Designing a minibinder against a GNAT family acetyltransferase

Our target is a GNAT family acetyltransferase from Eubacteriales, or possibly one domain of it.

Here is its sequence: MNIERNGLTWEIFDSIRRYADMQIYEKTDIIEALKNTLYSVVIYDRKKPVAIGRIVGDGRIAFFIKDVVVHPDYRNKHVGTMVVNELLDYIESCCCENPYIGLMAMPHTEEFYEKFGFIARPTERYGAGMICLNRRKV

We start from this 72-residue minibinder: NPDDEFEYSEEFLEYMLGMALSSFRKDGEEDFEQYLKDNTYTERQVEFLVEVYNSSTPEELEAMADEYEAEQ

Folding the sequences together gives this model.
Amino acid sequence: MNIERNGLTWEIFDSIRRYADMQIYEKTDIIEALKNTLYSVVIYDRKKPVAIGRIVGDGRIAFFIKDVVVHPDYRNKHVGTMVVNELLDYIESCCCENPYIGLMAMPHTEEFYEKFGFIARPTERYGAGMICLNRRKV
Amino acid sequence: NPDDEFEYSEEFLEYMLGMALSSFRKDGEEDFEQYLKDNTYTERQVEFLVEVYNSSTPEELEAMADEYEAEQ
Repeated sequence: MNIERNGLTWEIFDSIRRYADMQIYEKTDIIEALKNTLYSVVIYDRKKPVAIGRIVGDGRIAFFIKDVVVHPDYRNKHVGTMVVNELLDYIESCCCENPYIGLMAMPHTEEFYEKFGFIARPTERYGAGMICLNRRKV
Repeated sequence: NPDDEFEYSEEFLEYMLGMALSSFRKDGEEDFEQYLKDNTYTERQVEFLVEVYNSSTPEELEAMADEYEAEQ
């Protein structure tokens, strides 16, 4: 398995998300999102892209992990662990002393992320994660 | 680590080129190098893919795109 850093293309992004049955975005939105991506990884099995992950953020204080996606045929082969380790290694190379590192885990993946030290919220000390649906309706 | 960047094998470049050519011909663009630059490919990816593109026949390029699509 090989790692390419900052080489995530719109075709790979679109393709692997379709395998995972995730929301589909228009090509132009994907292109703009990738241009504003702080860091990305692609895991290859020989020639085939089999996992991705990316970070959005300011490069110093705040980092949000997005699109950690593993091709279904490569589950339970530690490929997701490779992705998360690469993303965390990047953050550690550029973060301030006390960075904010967050993500929104897909259902039933919380234990996977807890292995890296992520804390599932809410707790007595940390409030719930919050999302807001798009308020720009026609 | 910069030294951990994997090397682009011929097999890898042909696969990635097939993927890029498949999307390129669907978009109806005419300038392949500019297409790559406009579509989030890195300078390294553009350099290697354009070299293979320019050294390939039209029939070889079509076959790479067709092979990629058949594998999807």

The site takes in the target's N-terminal stretch, N2 to I12, with S15 and Y19 beyond it, a helical patch of K27, I31 and L34, and the segment from Y44 to P49. All structures and outcomes here are computed, and none has been confirmed by experiment. Mutations are always in the binder, and each mutant is compared with the baseline, the best design so far.

We begin with E5A, A20P, D27S and Y35F. The binder's D27 forms a salt bridge with target K27, and its Y35 hydrogen bonds to target W10 and E11. Positions 5 and 20 only graze the target. The bottom line is much poorer predicted binding, with no reliable pose. Losing the charge and the hydroxyl may matter, as may a proline inside the first helix.

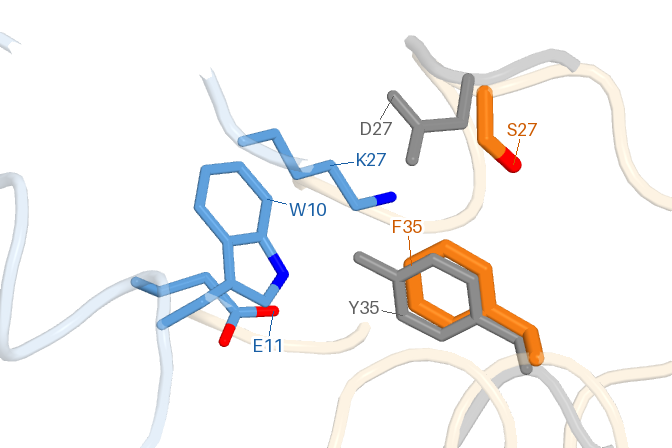
Y35F and D27S, overlaid on the baseline pose near target W10, E11 and K27, with old side chains gray, new ones orange and target residues blue. These views use one predicted model apiece and draw its polar contacts as dashes; the text counts only contacts that most of the models share.

Next come E11K, M16F, M19A and T42H. The binder's E11 pairs with target R46 and lies against K47, while its M19 packs on target E11 and I12. The other two sit at the fringe. In this mutant the modelled interaction is greatly weakened, and the binder finds no convincing placement. A lysine facing arginine and lysine could be repelled, and alanine offers little of methionine's packing surface.

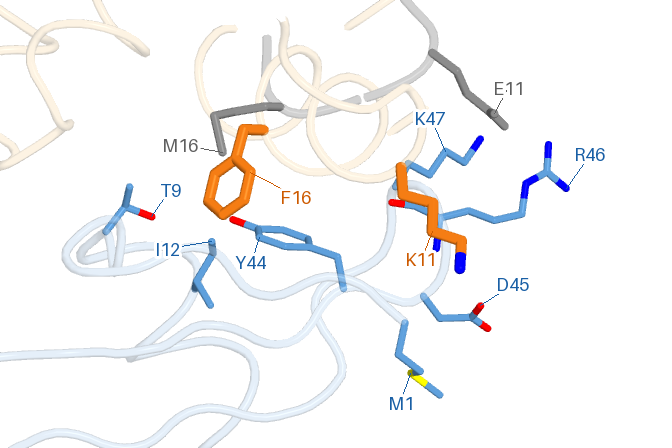
E11K and M16F, overlaid on the baseline pose near target Y44, R46 and K47.

Now take F12Y, M19H, Y41F and Q72E. Binder F12 rests on target Y44, M19 on target E11 and I12, and Q72 hardly reaches the surface. Binder Y41, in a loop, packs on target T9 and E11 and hydrogen bonds to that glutamate. The predicted change in binding is a large decrease, and the pose is uncertain. Perhaps the hydroxyl at 41 is missed, or the polar replacements at 12 and 19 pack badly.

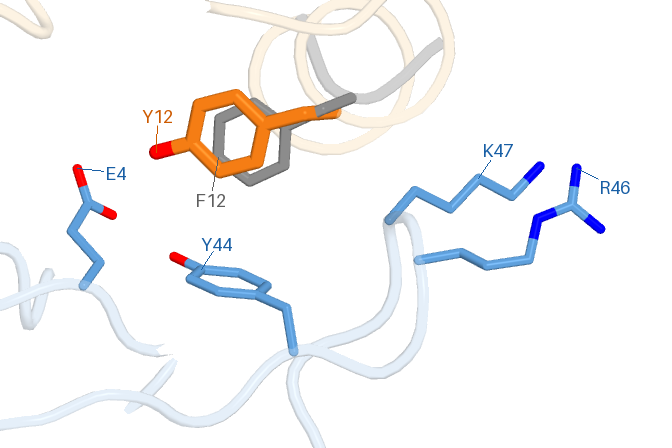
F12Y, overlaid on the baseline pose near target E4, Y44, R46 and K47.

The next mutant carries E5A, Y8K and E11L. Binder E5 brushes target R5, Y8 packs on and hydrogen bonds to target E4, and E11 bridges to target R46. The upshot is far poorer predicted binding, without a trustworthy pose. Leucine cannot form that bridge, and lysine, though opposite in charge to E4, may be a poor substitute for a ring.

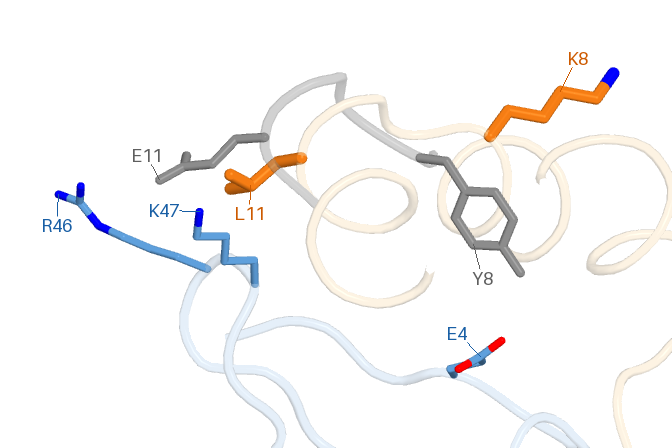
E11L and Y8K beside target E4, R46 and K47.

Consider D4Y, E11L, Y15L and N39K. Binder D4 is peripheral, E11 pairs with target R46, and Y15 lies on target K47 and P49. Binder N39 packs on target W10 and I31 and hydrogen bonds to K27. The interaction is predicted to weaken sharply, and no clear arrangement emerges. The acid at 11 is gone again, and the new lysine may be repelled by target K27.

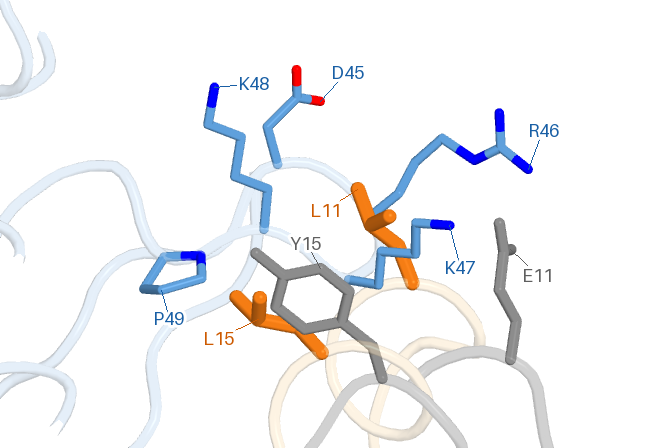
Y15L and E11L, overlaid on the baseline pose near target R46, K47 and P49.

Then we have Y15F, Y41A and T42Y. The binder's Y15 covers target K47 and P49, its Y41 engages target T9 and E11, and T42 skims target N6 and G7. Computed binding drops steeply, leaving the pose unresolved. Y41A looks the likeliest cause, since it removes both ring and hydroxyl, but it is not tested alone.

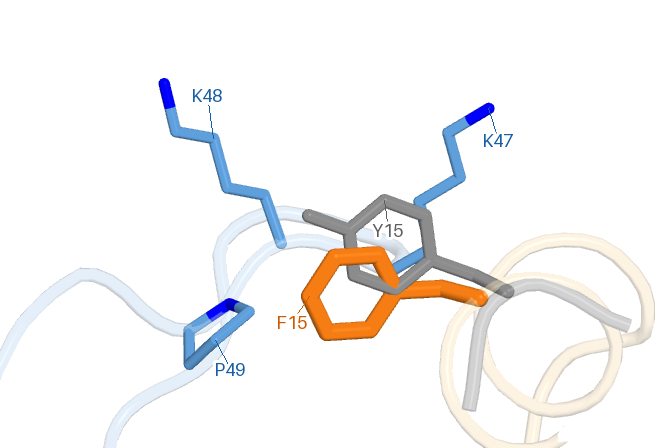
Y15F, overlaid on the baseline pose near target K47, K48 and P49.

We move to F6H, Y35F, Y41H and E71S. Binder F6 packs against target N2, I3, E4 and Y44. The two tyrosines both hydrogen bond to target E11, and binder E71 pairs with target K47. The result is much poorer predicted binding, with no dependable pose. Every mutation alters an existing contact, so the damage could be spread across the interface.

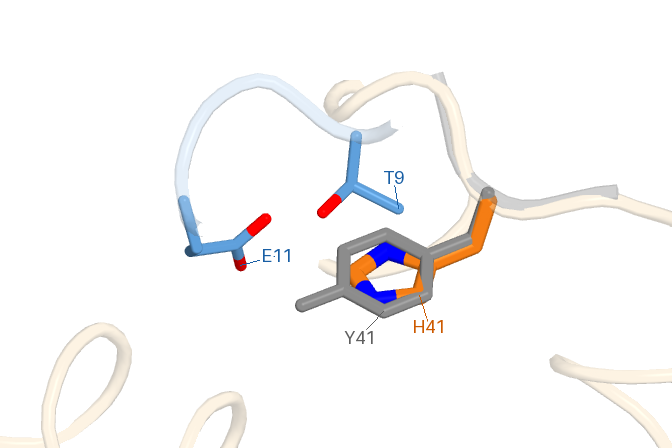
Y41H beside target T9 and E11.

Now for D4N, D27F and D38R. Binder D27 makes the salt bridge to target K27, whereas D4 just grazes target R5, and D38 grazes I31 and K35. In this mutant the predicted interaction is strengthened, and all three mutations enter the baseline. F27 packs on target W10 and K27, N4 makes no lasting contact, and R38 stays marginal. Binder F12 now reaches target K47 and T40 bonds to the backbone of target W10, though Y35 loses its bond to target E11. The added packing may help, as may shedding three negative charges; we cannot separate them.

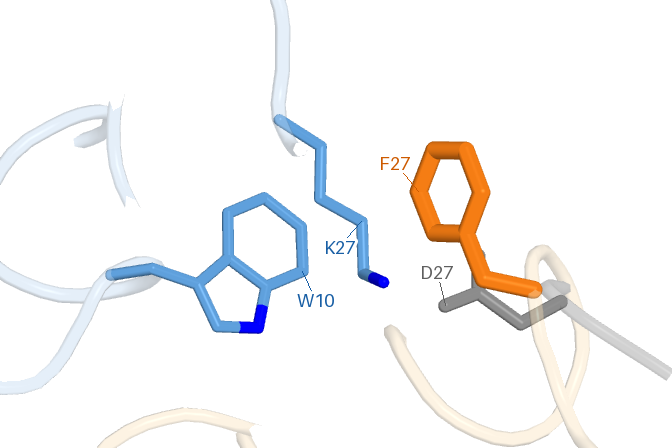
D27F beside target W10 and K27.

On that baseline come Y8F, F27L, Y41D and Q72M. Binder Y8 hydrogen bonds to target E4, Y41 to target E11, and Q72, at this stage, to target Y19. F27 lies on target W10 and K27. Predicted binding shows a large decrease, and the binder cannot be placed with confidence. An aspartate at 41 would face a glutamate, a plausible source of repulsion.

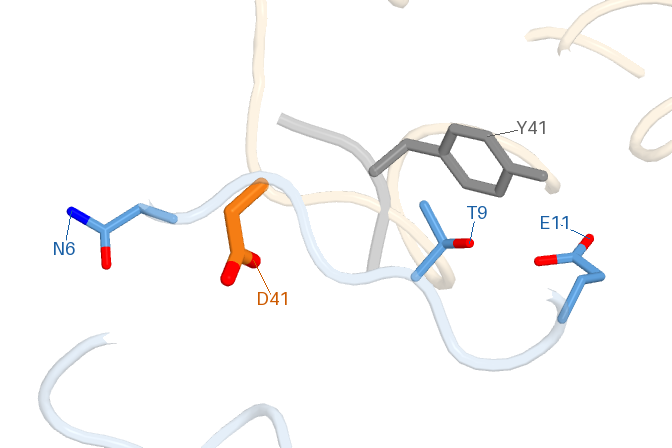
Y41D, overlaid on the baseline pose near target N6, T9 and E11.

Next are F27M, Y35R and Y41H. Binder F27 and Y35 both contact target W10 and K27, and Y41 sits on target T9 and E11. The bottom line is far poorer modelled binding, again without a settled pose. Histidine can donate a hydrogen bond but is shorter than tyrosine and may fit badly, while arginine brings positive charge toward target K27.

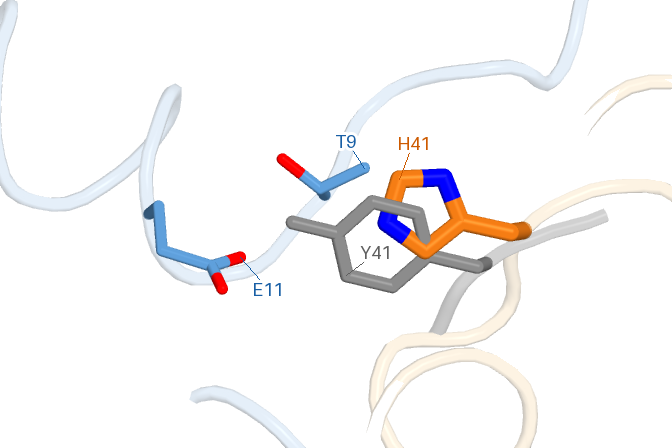
Y41H, overlaid on the baseline pose near target T9 and E11.

Take E5D, E11D, Q45I and E71Y. In this baseline, binder E5 pairs with target R5, and E11 with target R46 and K47. Binder Q45 hydrogen bonds to target E4 and the G7 backbone, and E71 brushes target Y19. The predicted interaction is greatly weakened, and the pose is unreliable. Aspartate keeps the charge but may lack the reach, and isoleucine's side chain cannot hydrogen bond.

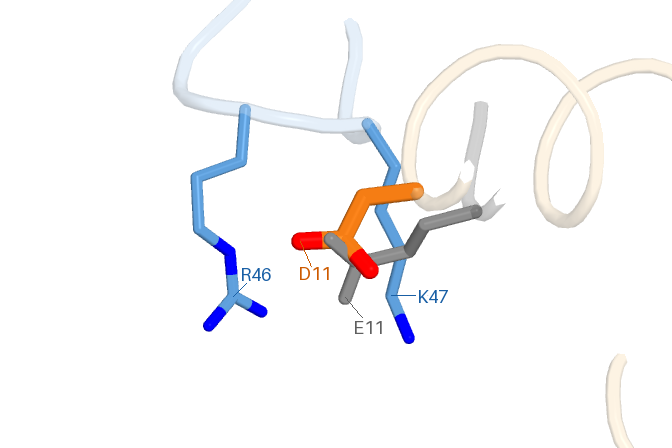
E11D, overlaid on the baseline pose near target R46 and K47.

Here we have E5A, F27S, T40V and A65L. Binder E5 pairs with target R5, F27 covers target W10 and K27, and A65 is off the interface. Binder T40 bonds to the target's W10 backbone and packs on I31 and L34. Computed binding falls a long way. A5 and L65 make no stable contact, and S27 barely meets K27. V40 keeps the packing and adds target K35, but lacks the hydroxyl for the backbone bond, which may be part of the cost. Elsewhere, Y35 regains target E11, while binder E11 loses its bridge to K47.

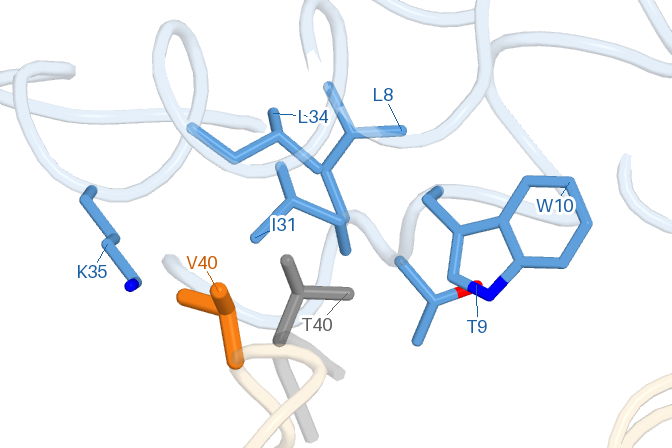
T40V beside target W10, I31, L34 and K35.

Now consider Y8F, R44L and Q45K. Binder Y8 and Q45 both hydrogen bond to target E4, which R44 only skims, and Q45 also bonds to the target's G7 backbone. The outcome is much poorer predicted binding. K45 forms a salt bridge with E4 and keeps the backbone bond, but F8 scarcely touches E4 and L44 is out of contact. Binder Y35 and T40 also lose their bonds to target W10, and T40 leaves I31. The new bridge apparently cannot offset these losses.

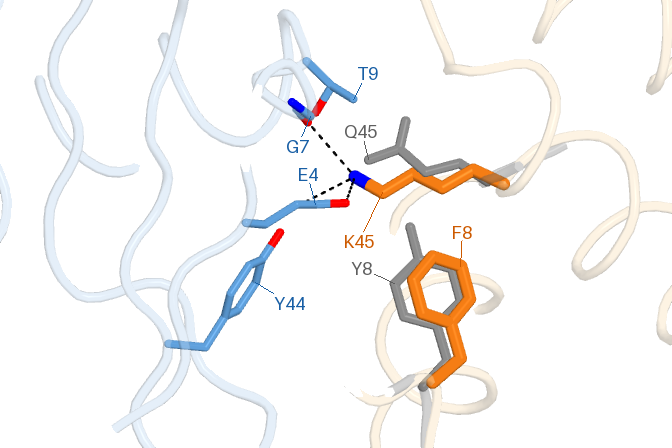
Q45K and Y8F beside target E4, G7, T9 and Y44.

Then come F12Q, Y35I and T40N. Binder F12 packs on target Y44 and K47, Y35 contacts target W10 and K27, and T40 holds the W10 backbone, I31 and L34. The modelled interaction is severely weakened. Q12 keeps its neighbours and adds a bond to the target's R46 backbone, but I35 disengages and N40 touches only target K35. Binder E71 replaces E11 in the bridge to K47, and S23 loses its bond to target E11. Letting go of the W10 region is a likely explanation.

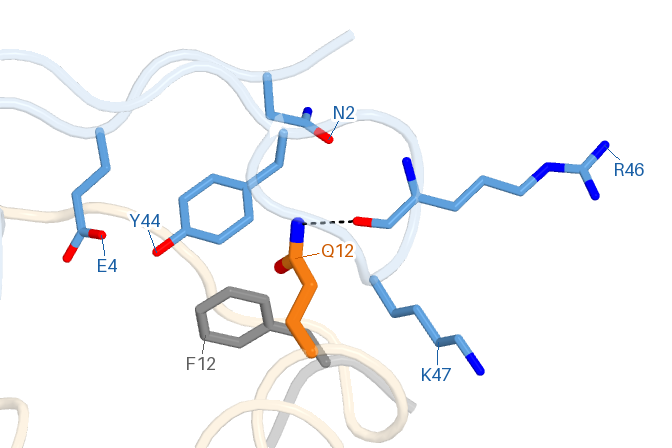
F12Q beside target Y44, R46 and K47.

Next we try F27T, R38D, F48H and S55A. Binder F27 packs on target W10 and K27, R38 grazes target I31 and K35, and positions 48 and 55, in the third helix, have no regular target contact. The predicted change in binding is an increase, so this becomes the baseline, with aspartate back at 38. T27 and D38 touch only lightly, H48 and A55 stay clear, and Y35 recovers its bond to target E11. That bond may contribute, but the contacts do not really explain the gain. Evidently a ring at 27 is not essential.

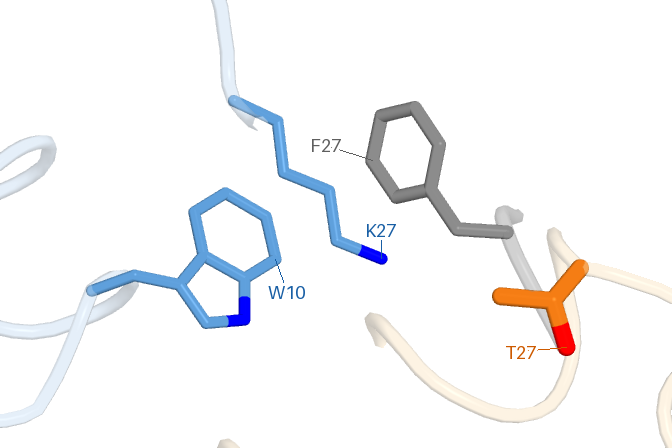
F27T beside target W10 and K27.

From there we make E5Q, F6L and Y15V. Binder E5 now sits near the like-charged target E4, F6 packs on target N2, I3, E4 and Y44, and Y15 spans target K47 to P49. The bottom line is far poorer predicted binding. Q5 bonds to target R5, and binder residues 3 to 6 gain hydrogen bonds involving backbone at target I3 and R5. However, L6 no longer packs on I3, and V15 reaches only K47. The binder also loses its links from E11 to R46, N39 to K27 and T40 to the W10 backbone. Smaller side chains may let it shift out of register.

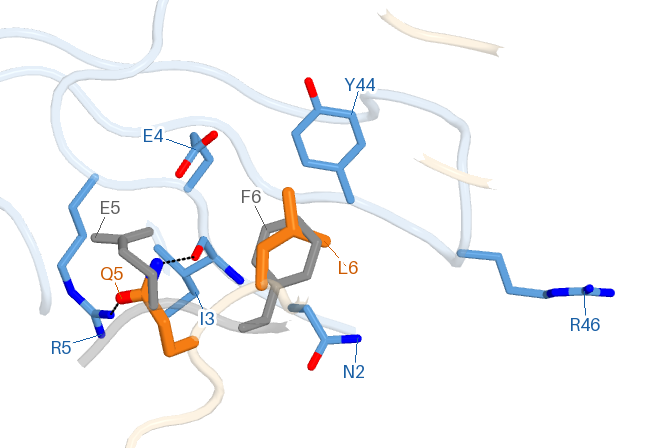
F6L and E5Q beside target N2, I3, E4, R5 and Y44.

Now take F12M, T40G and Q45R. Binder F12 rests on target Y44 and K47, T40 contacts target T9, W10, I31 and L34, and Q45 bonds to target E4 and G7. The interaction is predicted to be much weaker. M12 keeps the packing, and R45 bridges to E4 while bonding to G7 and Y44. But G40 loses its hold entirely, and Y35 releases target W10. Those losses probably outweigh the additions.

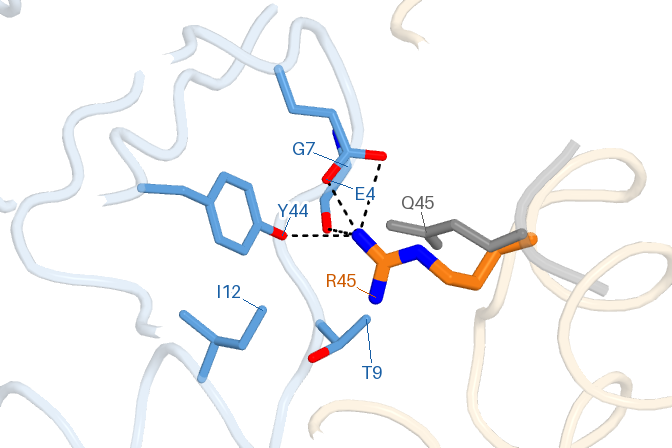
Q45R beside target E4, G7 and Y44.

The best design overall is the mutant made with F27T, R38D, F48H and S55A, which differs from the start by D4N, D27T, F48H and S55A. It is predicted to bind far better than the starting design, with a confidently modelled interface.

Its sequence is: NPDNEFEYSEEFLEYMLGMALSSFRKTGEEDFEQYLKDNTYTERQVEHLVEVYNASTPEELEAMADEYEAEQ

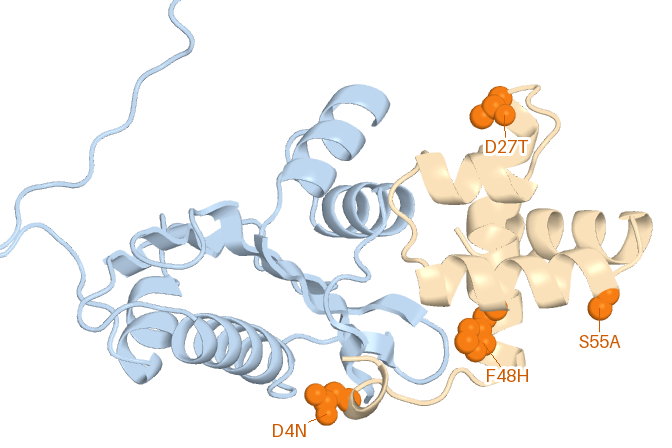
The final complex, with the target pale blue, the binder pale orange and side chains that differ from the start as orange spheres.

So what does this target want? Since mutations always come in groups, the answer is an inference. The predictions favor aromatic binder residues at 6, 12 and 15, covering target N2 to E4, Y44 and K47 to P49, with methionine at 19 against target I12. They favor glutamate at 11 facing target R46, and tyrosine at 8 and glutamine at 45 bonding to target E4.

Around target W10 and E11, they favor hydroxyls: serine at 23, tyrosines at 35 and 41, and threonine at 40, which also packs on target I31 and L34. Asparagine at 39 supplies a bond to target K27. Position 27 has more latitude, accepting phenylalanine or threonine in the improved designs.

What the predictions disfavor is stripping those hydroxyls, shrinking the aromatic side chains, or putting like charges face to face. And a new salt bridge or hydrogen bond is not expected to help if it comes at the price of the contacts around target W10.